Designing a minibinder for an acyl carrier protein

The acyl carrier protein from Myxococcia is small and acidic, and its helices place oily side chains right beside charged ones. A binder must cover part of this mixed surface while compensating for the water it strips from polar groups.

Target sequence: MHTDEQIITLFKEAVKEVDTGTKVGDVTMATELSSLGLDSVMTMEVIGVMEEKLNIRFPDEDLATIKRMGDLAGLVRKLS

Starting minibinder, 78 residues: GLRRYHFIIRLDDDGTVTVFYFPDPNGDPLRASKPVDGNTVDVSLRDFSPDFPNPYDFRITVDPNRRSPRRVVIEEVQ

The predicted pose of the binder on its target:
Amino acid sequence: MHTDEQIITLFKEAVKEVDTGTKVGDVTMATELSSLGLDSVMTMEVIGVMEEKLNIRFPDEDLATIKRMGDLAGLVRKLS
Amino acid sequence: GLRRYHFIIRLDDDGTVTVFYFPDPNGDPLRASKPVDGNTVDVSLRDFSPDFPNPYDFRITVDPNRRSPRRVVIEEVQ
């Protein structure tokens, strides 16, 4: 249902909502989220904003498993 | 000095809160389920591990209208 590009776009929007000072560059499915200038706390908050935008809820155990954009995309597709 | 505690708060459908505690904000979190009393939750570091020091309960305000994870940073002057 959602393309890689659509998921990346939503992620960048979510980052902007959480921290307007963080500038996210090019993102691919292989991108490690830690490389984007986000700590683990902020990353989980960003994922939470994505849950709201997508009207889904990741299981708590899955939230801690998201390390790369592809991990996030896989969970979004699984639950949407 | 000044000590910071990093949490993520997630309101659950059953009237509880999942609290994620990040001992290192760049590391993996620990998780606990806590009851909500009105609009607050009481959190102790001992909720996450018996090995953590125990002079502190944190009282964290919960927004009942926000279901998404929310960052809470608590600063303690020592």

All structures and outcomes here are computed predictions, and none has been measured. Each design is compared with the working design, the best so far, and its substitutions are kept only if it ranks better. Residues belong to the binder unless marked as the target's.

Problem: What does Ile8Leu/Ser68Lys/Arg71Met do to the starting design?

Solution: It ranks far worse, with no reliable placement on the target. Ile8 and Arg71 normally rest against target Val41 and Glu45. Methionine cannot keep arginine's salt bridge to that glutamate, which may contribute.

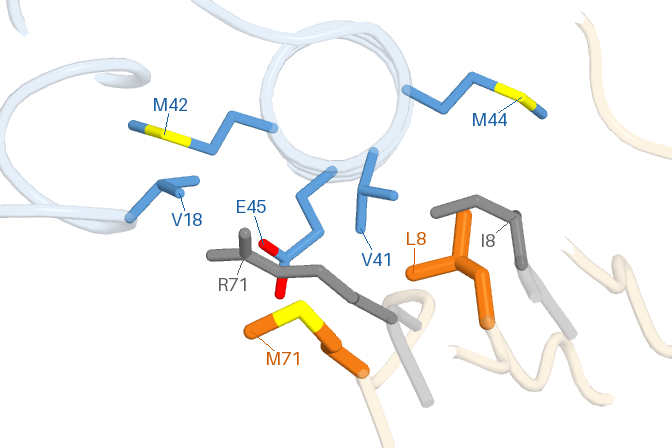
Arg71Met and Ile8Leu near target Val41, Met44 and Glu45, with old side chains gray, new ones orange and target residues blue. The close-ups each come from a single predicted structure, whose polar contacts are dashed; the discussion ignores those that don't recur across predictions.

Problem: How does Ile8Val/Asp12Asn/Glu76Arg fare?

Solution: It ranks better and becomes the working design. On the first strand, Asn12 trades a salt bridge with target Arg57 for a hydrogen bond, plausibly relieving repulsion from target Asp60. Val8 keeps only its contact with target Met44, Arg76 has no steady partner, and the Arg71 backbone gains a hydrogen bond to target Glu45. No single substitution can be credited.

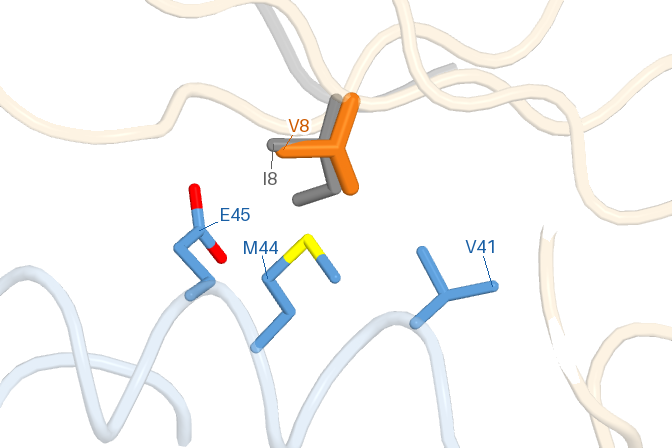
Ile8Val beside target Val41, Met44 and Glu45.

Problem: What follows from Leu11Glu/Pro69Trp?

Solution: The design ranks worse. Position 11 keeps its backbone hydrogen bond to target Arg57, and Trp69 reaches target Met44 as well as Gly48, so the contacts do not explain the decline.

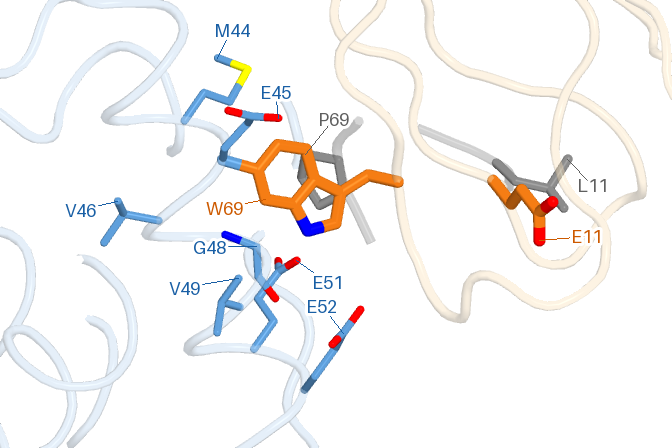
Pro69Trp and Leu11Glu, with target Met44, Gly48 and Glu51.

Problem: How do the loops respond to Asn26Pro/Asp28Pro/Ser68Ile?

Solution: This ranks far worse. Residues 25 to 27 lose their backbone hydrogen bonds to target Ser40, and the salt bridge from Asp28 to target Lys67 disappears. Proline, rigid and lacking an amide hydrogen, probably disrupts this loop. Ile68 touches target Val49 and Glu52 but gives up serine's hydrogen bond.

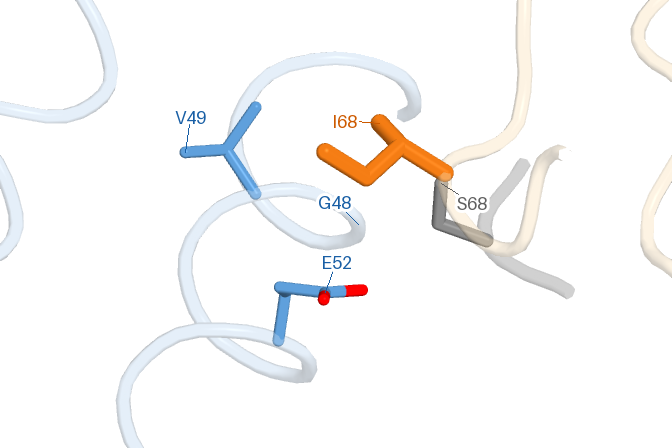
Ser68Ile beside target Gly48, Val49 and Glu52.

Problem: Where does Thr18Asn/Ser68Ala stand?

Solution: It ranks worse. Asn18 preserves the hydrogen bond to target Asp60, and Ala68 bonds to target Glu52 through its backbone. The missing serine hydroxyl may matter, as may Arg31 parting from target Glu61.

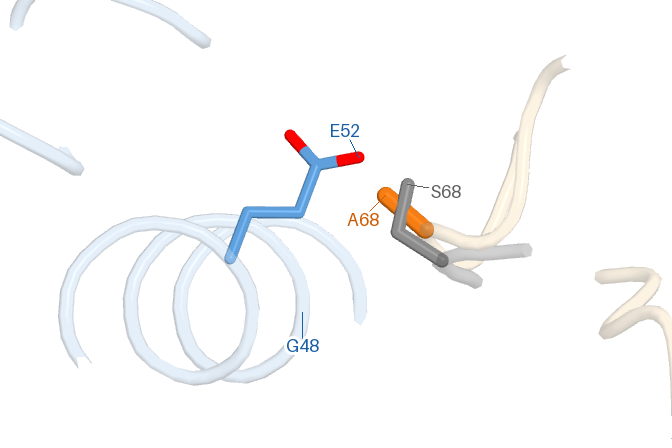
Ser68Ala near target Gly48 and Glu52.

Problem: What about Arg10Lys/Arg31Met/Ser68Arg?

Solution: The design ranks about level and is not kept. Lys10 retains the salt bridge to target Asp60 but not Glu51, and Asn12 loses its bond to target Arg57. Met31 covers the same residues as before, while Arg68 pairs with target Glu17 and Glu52. Gains and losses may cancel.

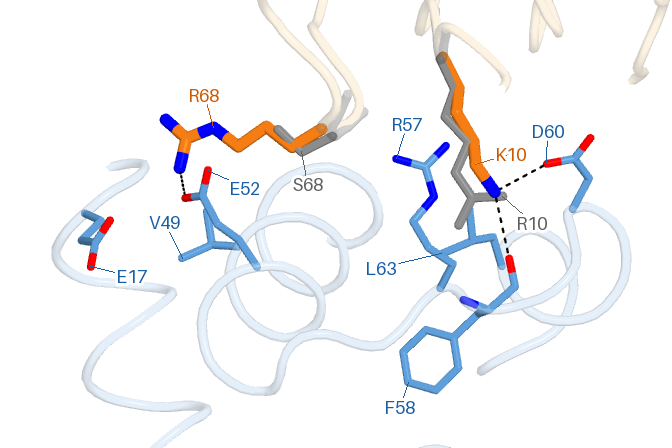
Arg10Lys and Ser68Arg, with target Glu17, Glu52, Arg57 and Asp60.

Problem: What is the effect of Phe22Tyr/Asp28Phe/Arg71Met?

Solution: It ranks far worse. Salt bridges to target Lys67 and Glu45 give way to nonpolar contact, probably a poor exchange beside charged groups. Position 22 also loses target Met44, and Phe20 loses target Leu63.

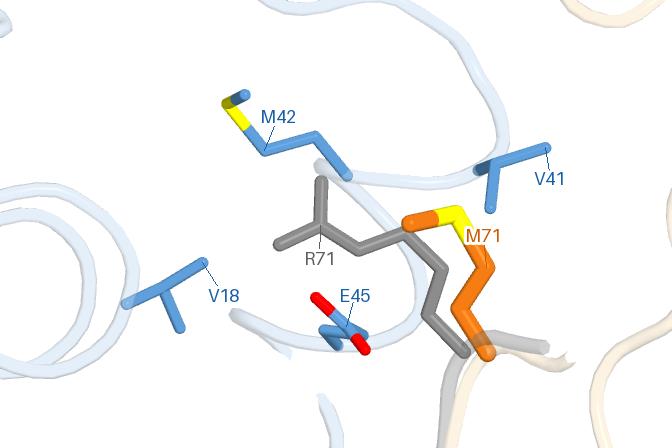
Arg71Met near target Val41 and Glu45.

Problem: How does Leu11Gln/Phe20Ile compare?

Solution: This design ranks far worse. On the second strand, Phe20 spans target Met44, Asp60 and Leu63, whereas the shorter isoleucine reaches only the methionine. Gln11 keeps its backbone bond, but Asp28 loses its salt bridge, suggesting wider loosening.

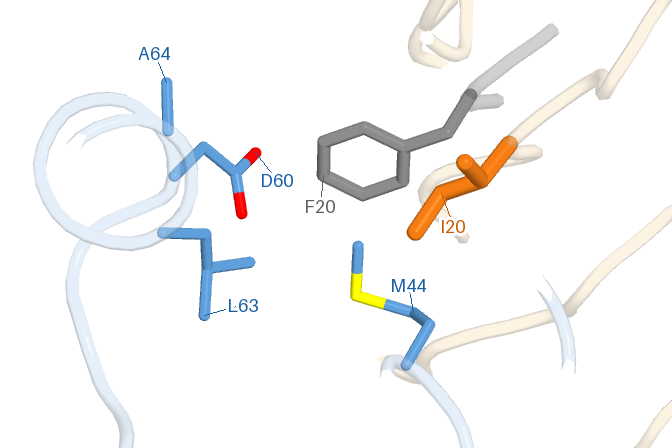
Phe20Ile among target Met44, Asp60 and Leu63.

Problem: What happens with Arg10Val/Arg71Gly?

Solution: It ranks far worse, and no dependable complex emerges. The two arginines supply salt bridges to target Glu51, Asp60 and Glu45, so removing both likely strips away much of the charge complementarity.

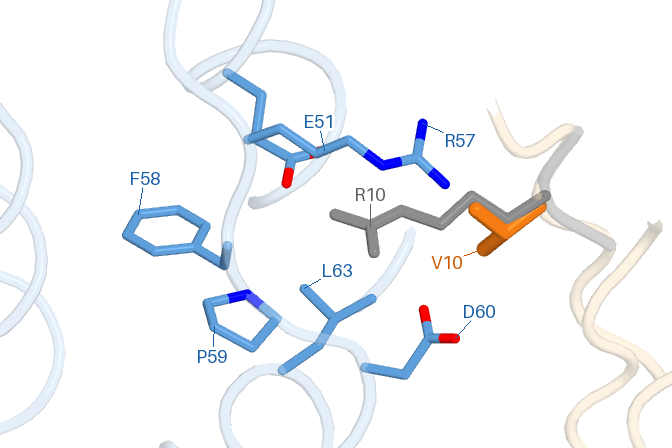
Arg10Val overlaid on the working design's pose, near target Glu51, Arg57 and Asp60.

Problem: Does Asn12Ala/Pro29Lys change the ranking?

Solution: It ranks far worse. Ala12 cannot make asparagine's hydrogen bond to target Arg57, and position 29 shifts from target Ala64 to Met44, perhaps bringing charge too near an oily surface. The Arg71 backbone also loses its bond to target Glu45.

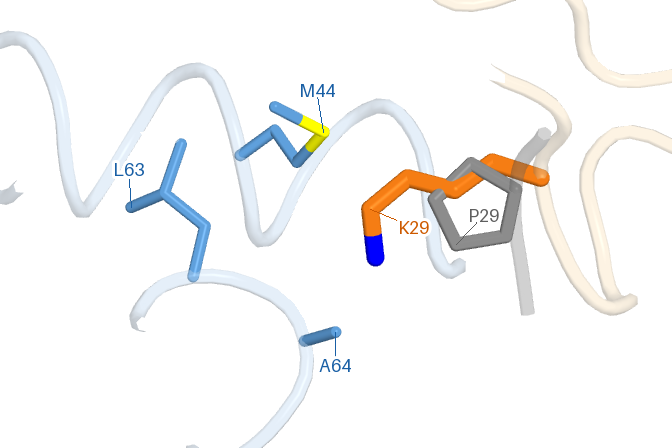
Pro29Lys near target Met44, Leu63 and Ala64.

Problem: What comes of Phe20Tyr/Ser68Lys?

Solution: The pair ranks worse. Tyr20 gains a hydrogen bond to target Asp60 but leaves target Leu63, while Lys68 forms a salt bridge with target Glu52. These polar gains may not repay the lost packing, and Arg67 now sits near the like charge of target Arg57.

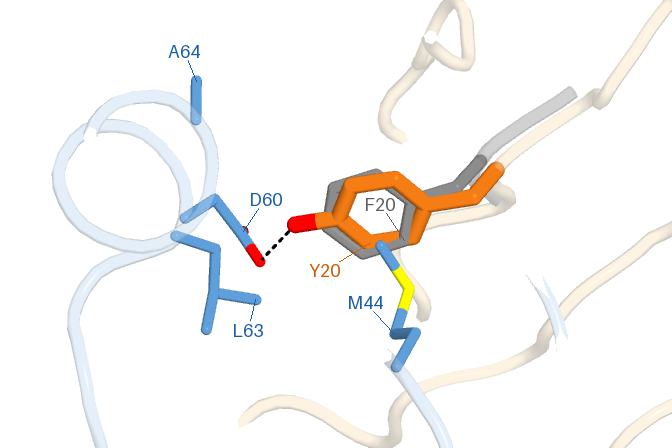
Phe20Tyr beside target Met44, Asp60 and Leu63.

Problem: How does Pro29Val/Arg31Asn/Arg66His do?

Solution: It ranks worse. Val29 still meets target Ala64, and position 66 has little contact to lose. Likelier causes are the short Asn31, which only grazes target Asp60 and misses Glu61, and the lost bond from Asn26 to target Ser40.

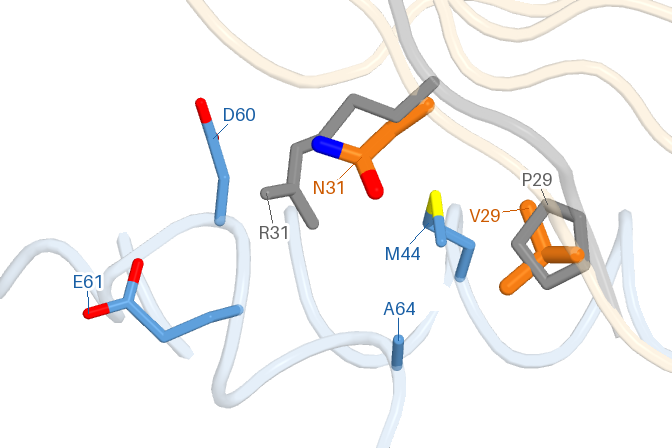
Pro29Val and Arg31Asn, with target Asp60, Glu61 and Ala64.

Problem: What results from Arg10Tyr/Arg31Tyr?

Solution: The design ranks worse. Tyr10 hydrogen-bonds to target Glu51 but forfeits arginine's salt bridges and its bond to the target Phe58 backbone. Leu11 and Ser68 lose their hydrogen bonds too. Together these losses probably outweigh the new contact between Tyr31 and target Ala64.

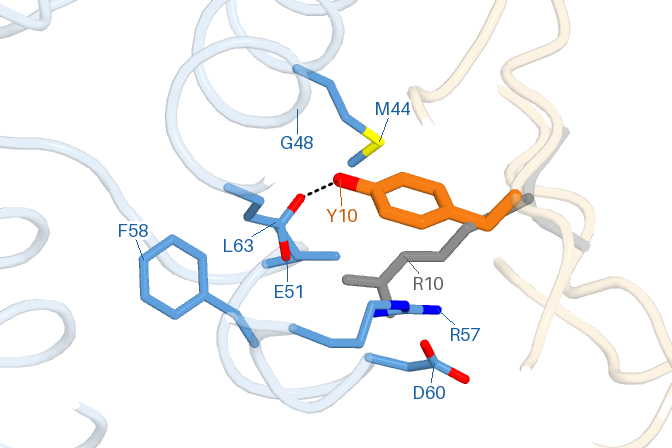
Arg10Tyr among target Met44, Glu51, Arg57 and Leu63.

Problem: Where does Phe20Ala/Gly27Leu/Pro69Ala land?

Solution: It ranks far worse. Ala20 makes no lasting contact, presumably leaving a gap where the ring lay, and Ala69 merely brushes the helix around target Gly48. Leu27 keeps the backbone bond to target Ser40.

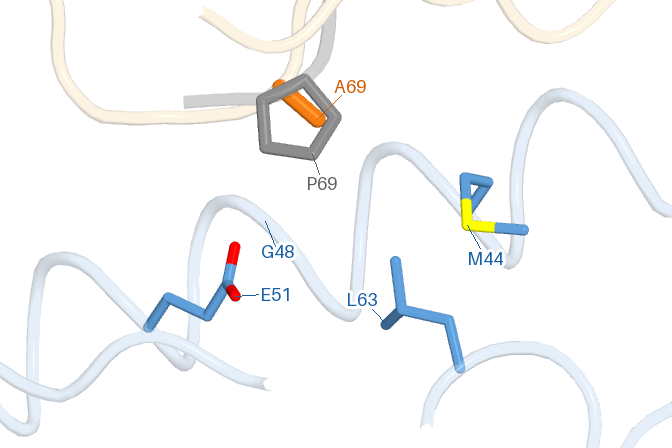
Pro69Ala near target Met44 and Gly48.

Problem: What do Leu11Gln/Pro69Ala do together?

Solution: They rank far worse, leaving the binder's placement uncertain. Leu11 contacts target Arg57 through its backbone and Pro69 touches only target Gly48, so these side chains may also help hold the binder's own shape.

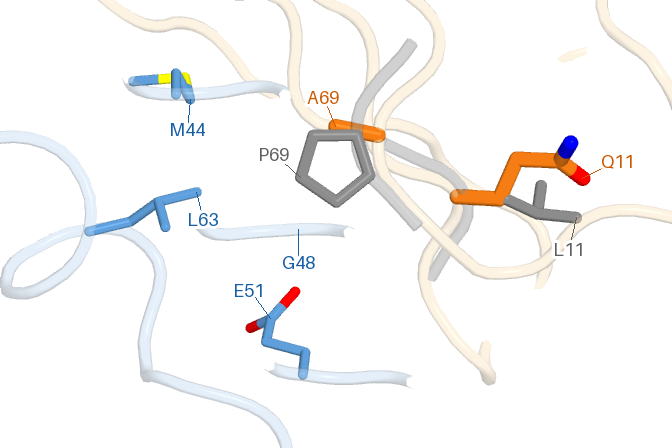
Pro69Ala and Leu11Gln overlaid on the working design's pose, with target Met44, Gly48 and Glu51.

Problem: How does Leu11Asp/Asp28Ser fare?

Solution: It ranks worse. Asp11 maintains the backbone bond to target Arg57, but Ser28 scarcely reaches target Lys67. Either the lost salt bridge or the new charge on the strand could be responsible.

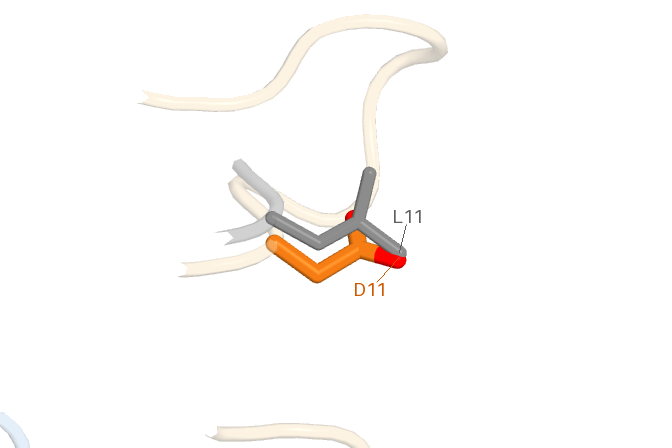
Leu11Asp, with no target residue close enough to draw.

Problem: What about Pro69Phe/Arg71Tyr?

Solution: This ranks far worse and yields no trustworthy arrangement of the two proteins. Tyrosine cannot replace the salt bridge to target Glu45, and phenylalanine may fit poorly where proline lies against target Gly48.

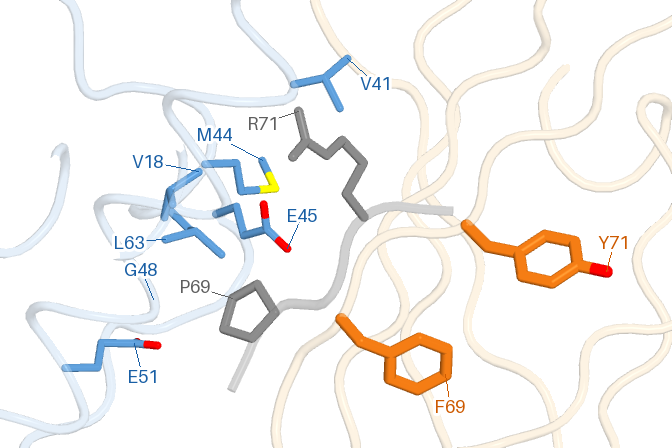
Arg71Tyr and Pro69Phe overlaid on the working design's pose, near target Val41, Glu45 and Gly48.

Problem: What happens with Arg31Phe/Thr61Glu?

Solution: It ranks better, and both substitutions enter the working design. On the third strand, Phe31 keeps contact with target Asp60 and Glu61 and adds target Ala64. The binder's Glu61 has no steady target partner, so the ring's broader packing is a plausible cause, though it is never tested alone.

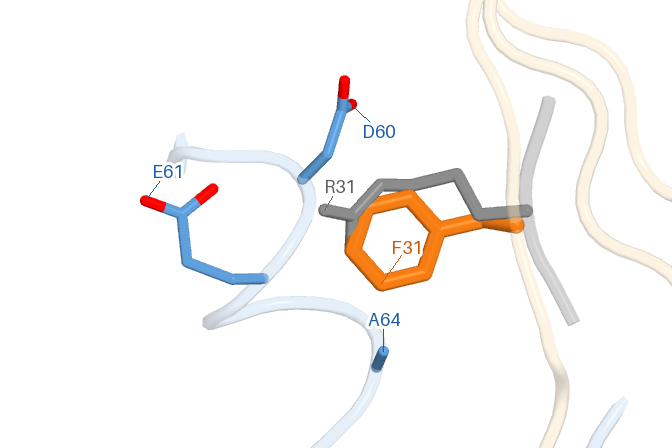
Arg31Phe beside target Asp60, Glu61 and Ala64.

Problem: How does His6Phe/Arg10Glu compare?

Solution: It ranks far worse. Phe6 settles against target Val41 and Glu10 pairs with target Arg57, but the new carboxylate also faces target Glu51 and Asp60. Turning those salt bridges into repulsions probably dominates.

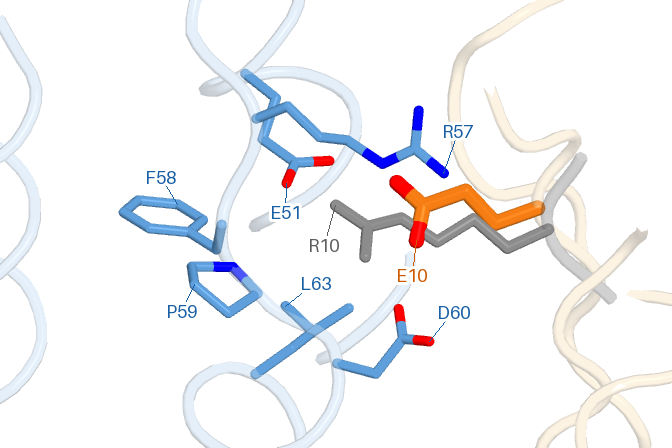
Arg10Glu among target Glu51, Arg57 and Asp60.

The best design overall carries Ile8Val/Asp12Asn/Arg31Phe/Thr61Glu/Glu76Arg. It ranks far better than the start and has a confidently predicted interface.

Final sequence: GLRRYHFVIRLNDDGTVTVFYFPDPNGDPLFASKPVDGNTVDVSLRDFSPDFPNPYDFRIEVDPNRRSPRRVVIERVQ

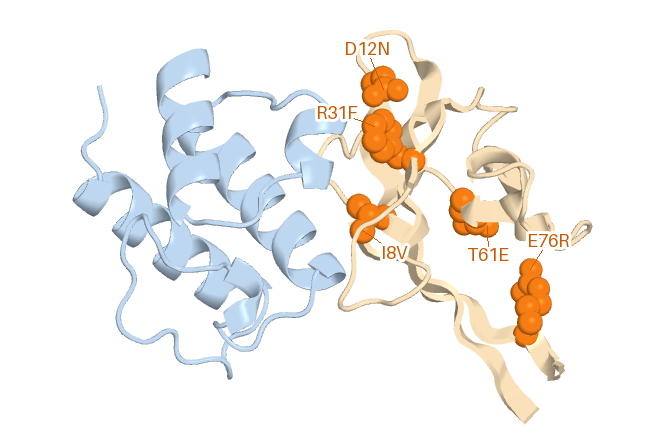
The final complex, with the target pale blue, the binder pale orange and side chains that differ from the start as orange spheres.

The predictions favor a nonpolar center ringed by matched charges. Phe20 and Phe22, joined by Val8, cover the patch formed by target Val41, Met44 and Leu63, and Phe31 extends the packing to target Ala64. Positive side chains suit position 10, facing target Glu51 and Asp60, and position 71, facing target Glu45. An acid suits position 28, opposite target Lys67, while the best design has a neutral amide at position 12, near target Arg57 and Asp60.

They also favor keeping the backbone bonds from residues 25 to 27 to target Ser40, the small hydroxyl side chains of Thr18 and Ser68, and Leu11, Pro29 and Pro69. Since substitutions always come in groups, the cautions are inferences: avoid shrinking Phe20, adding hydroxyls to the central rings, removing the positive charge at 10 or 71, and placing new prolines in the loop that holds target Ser40.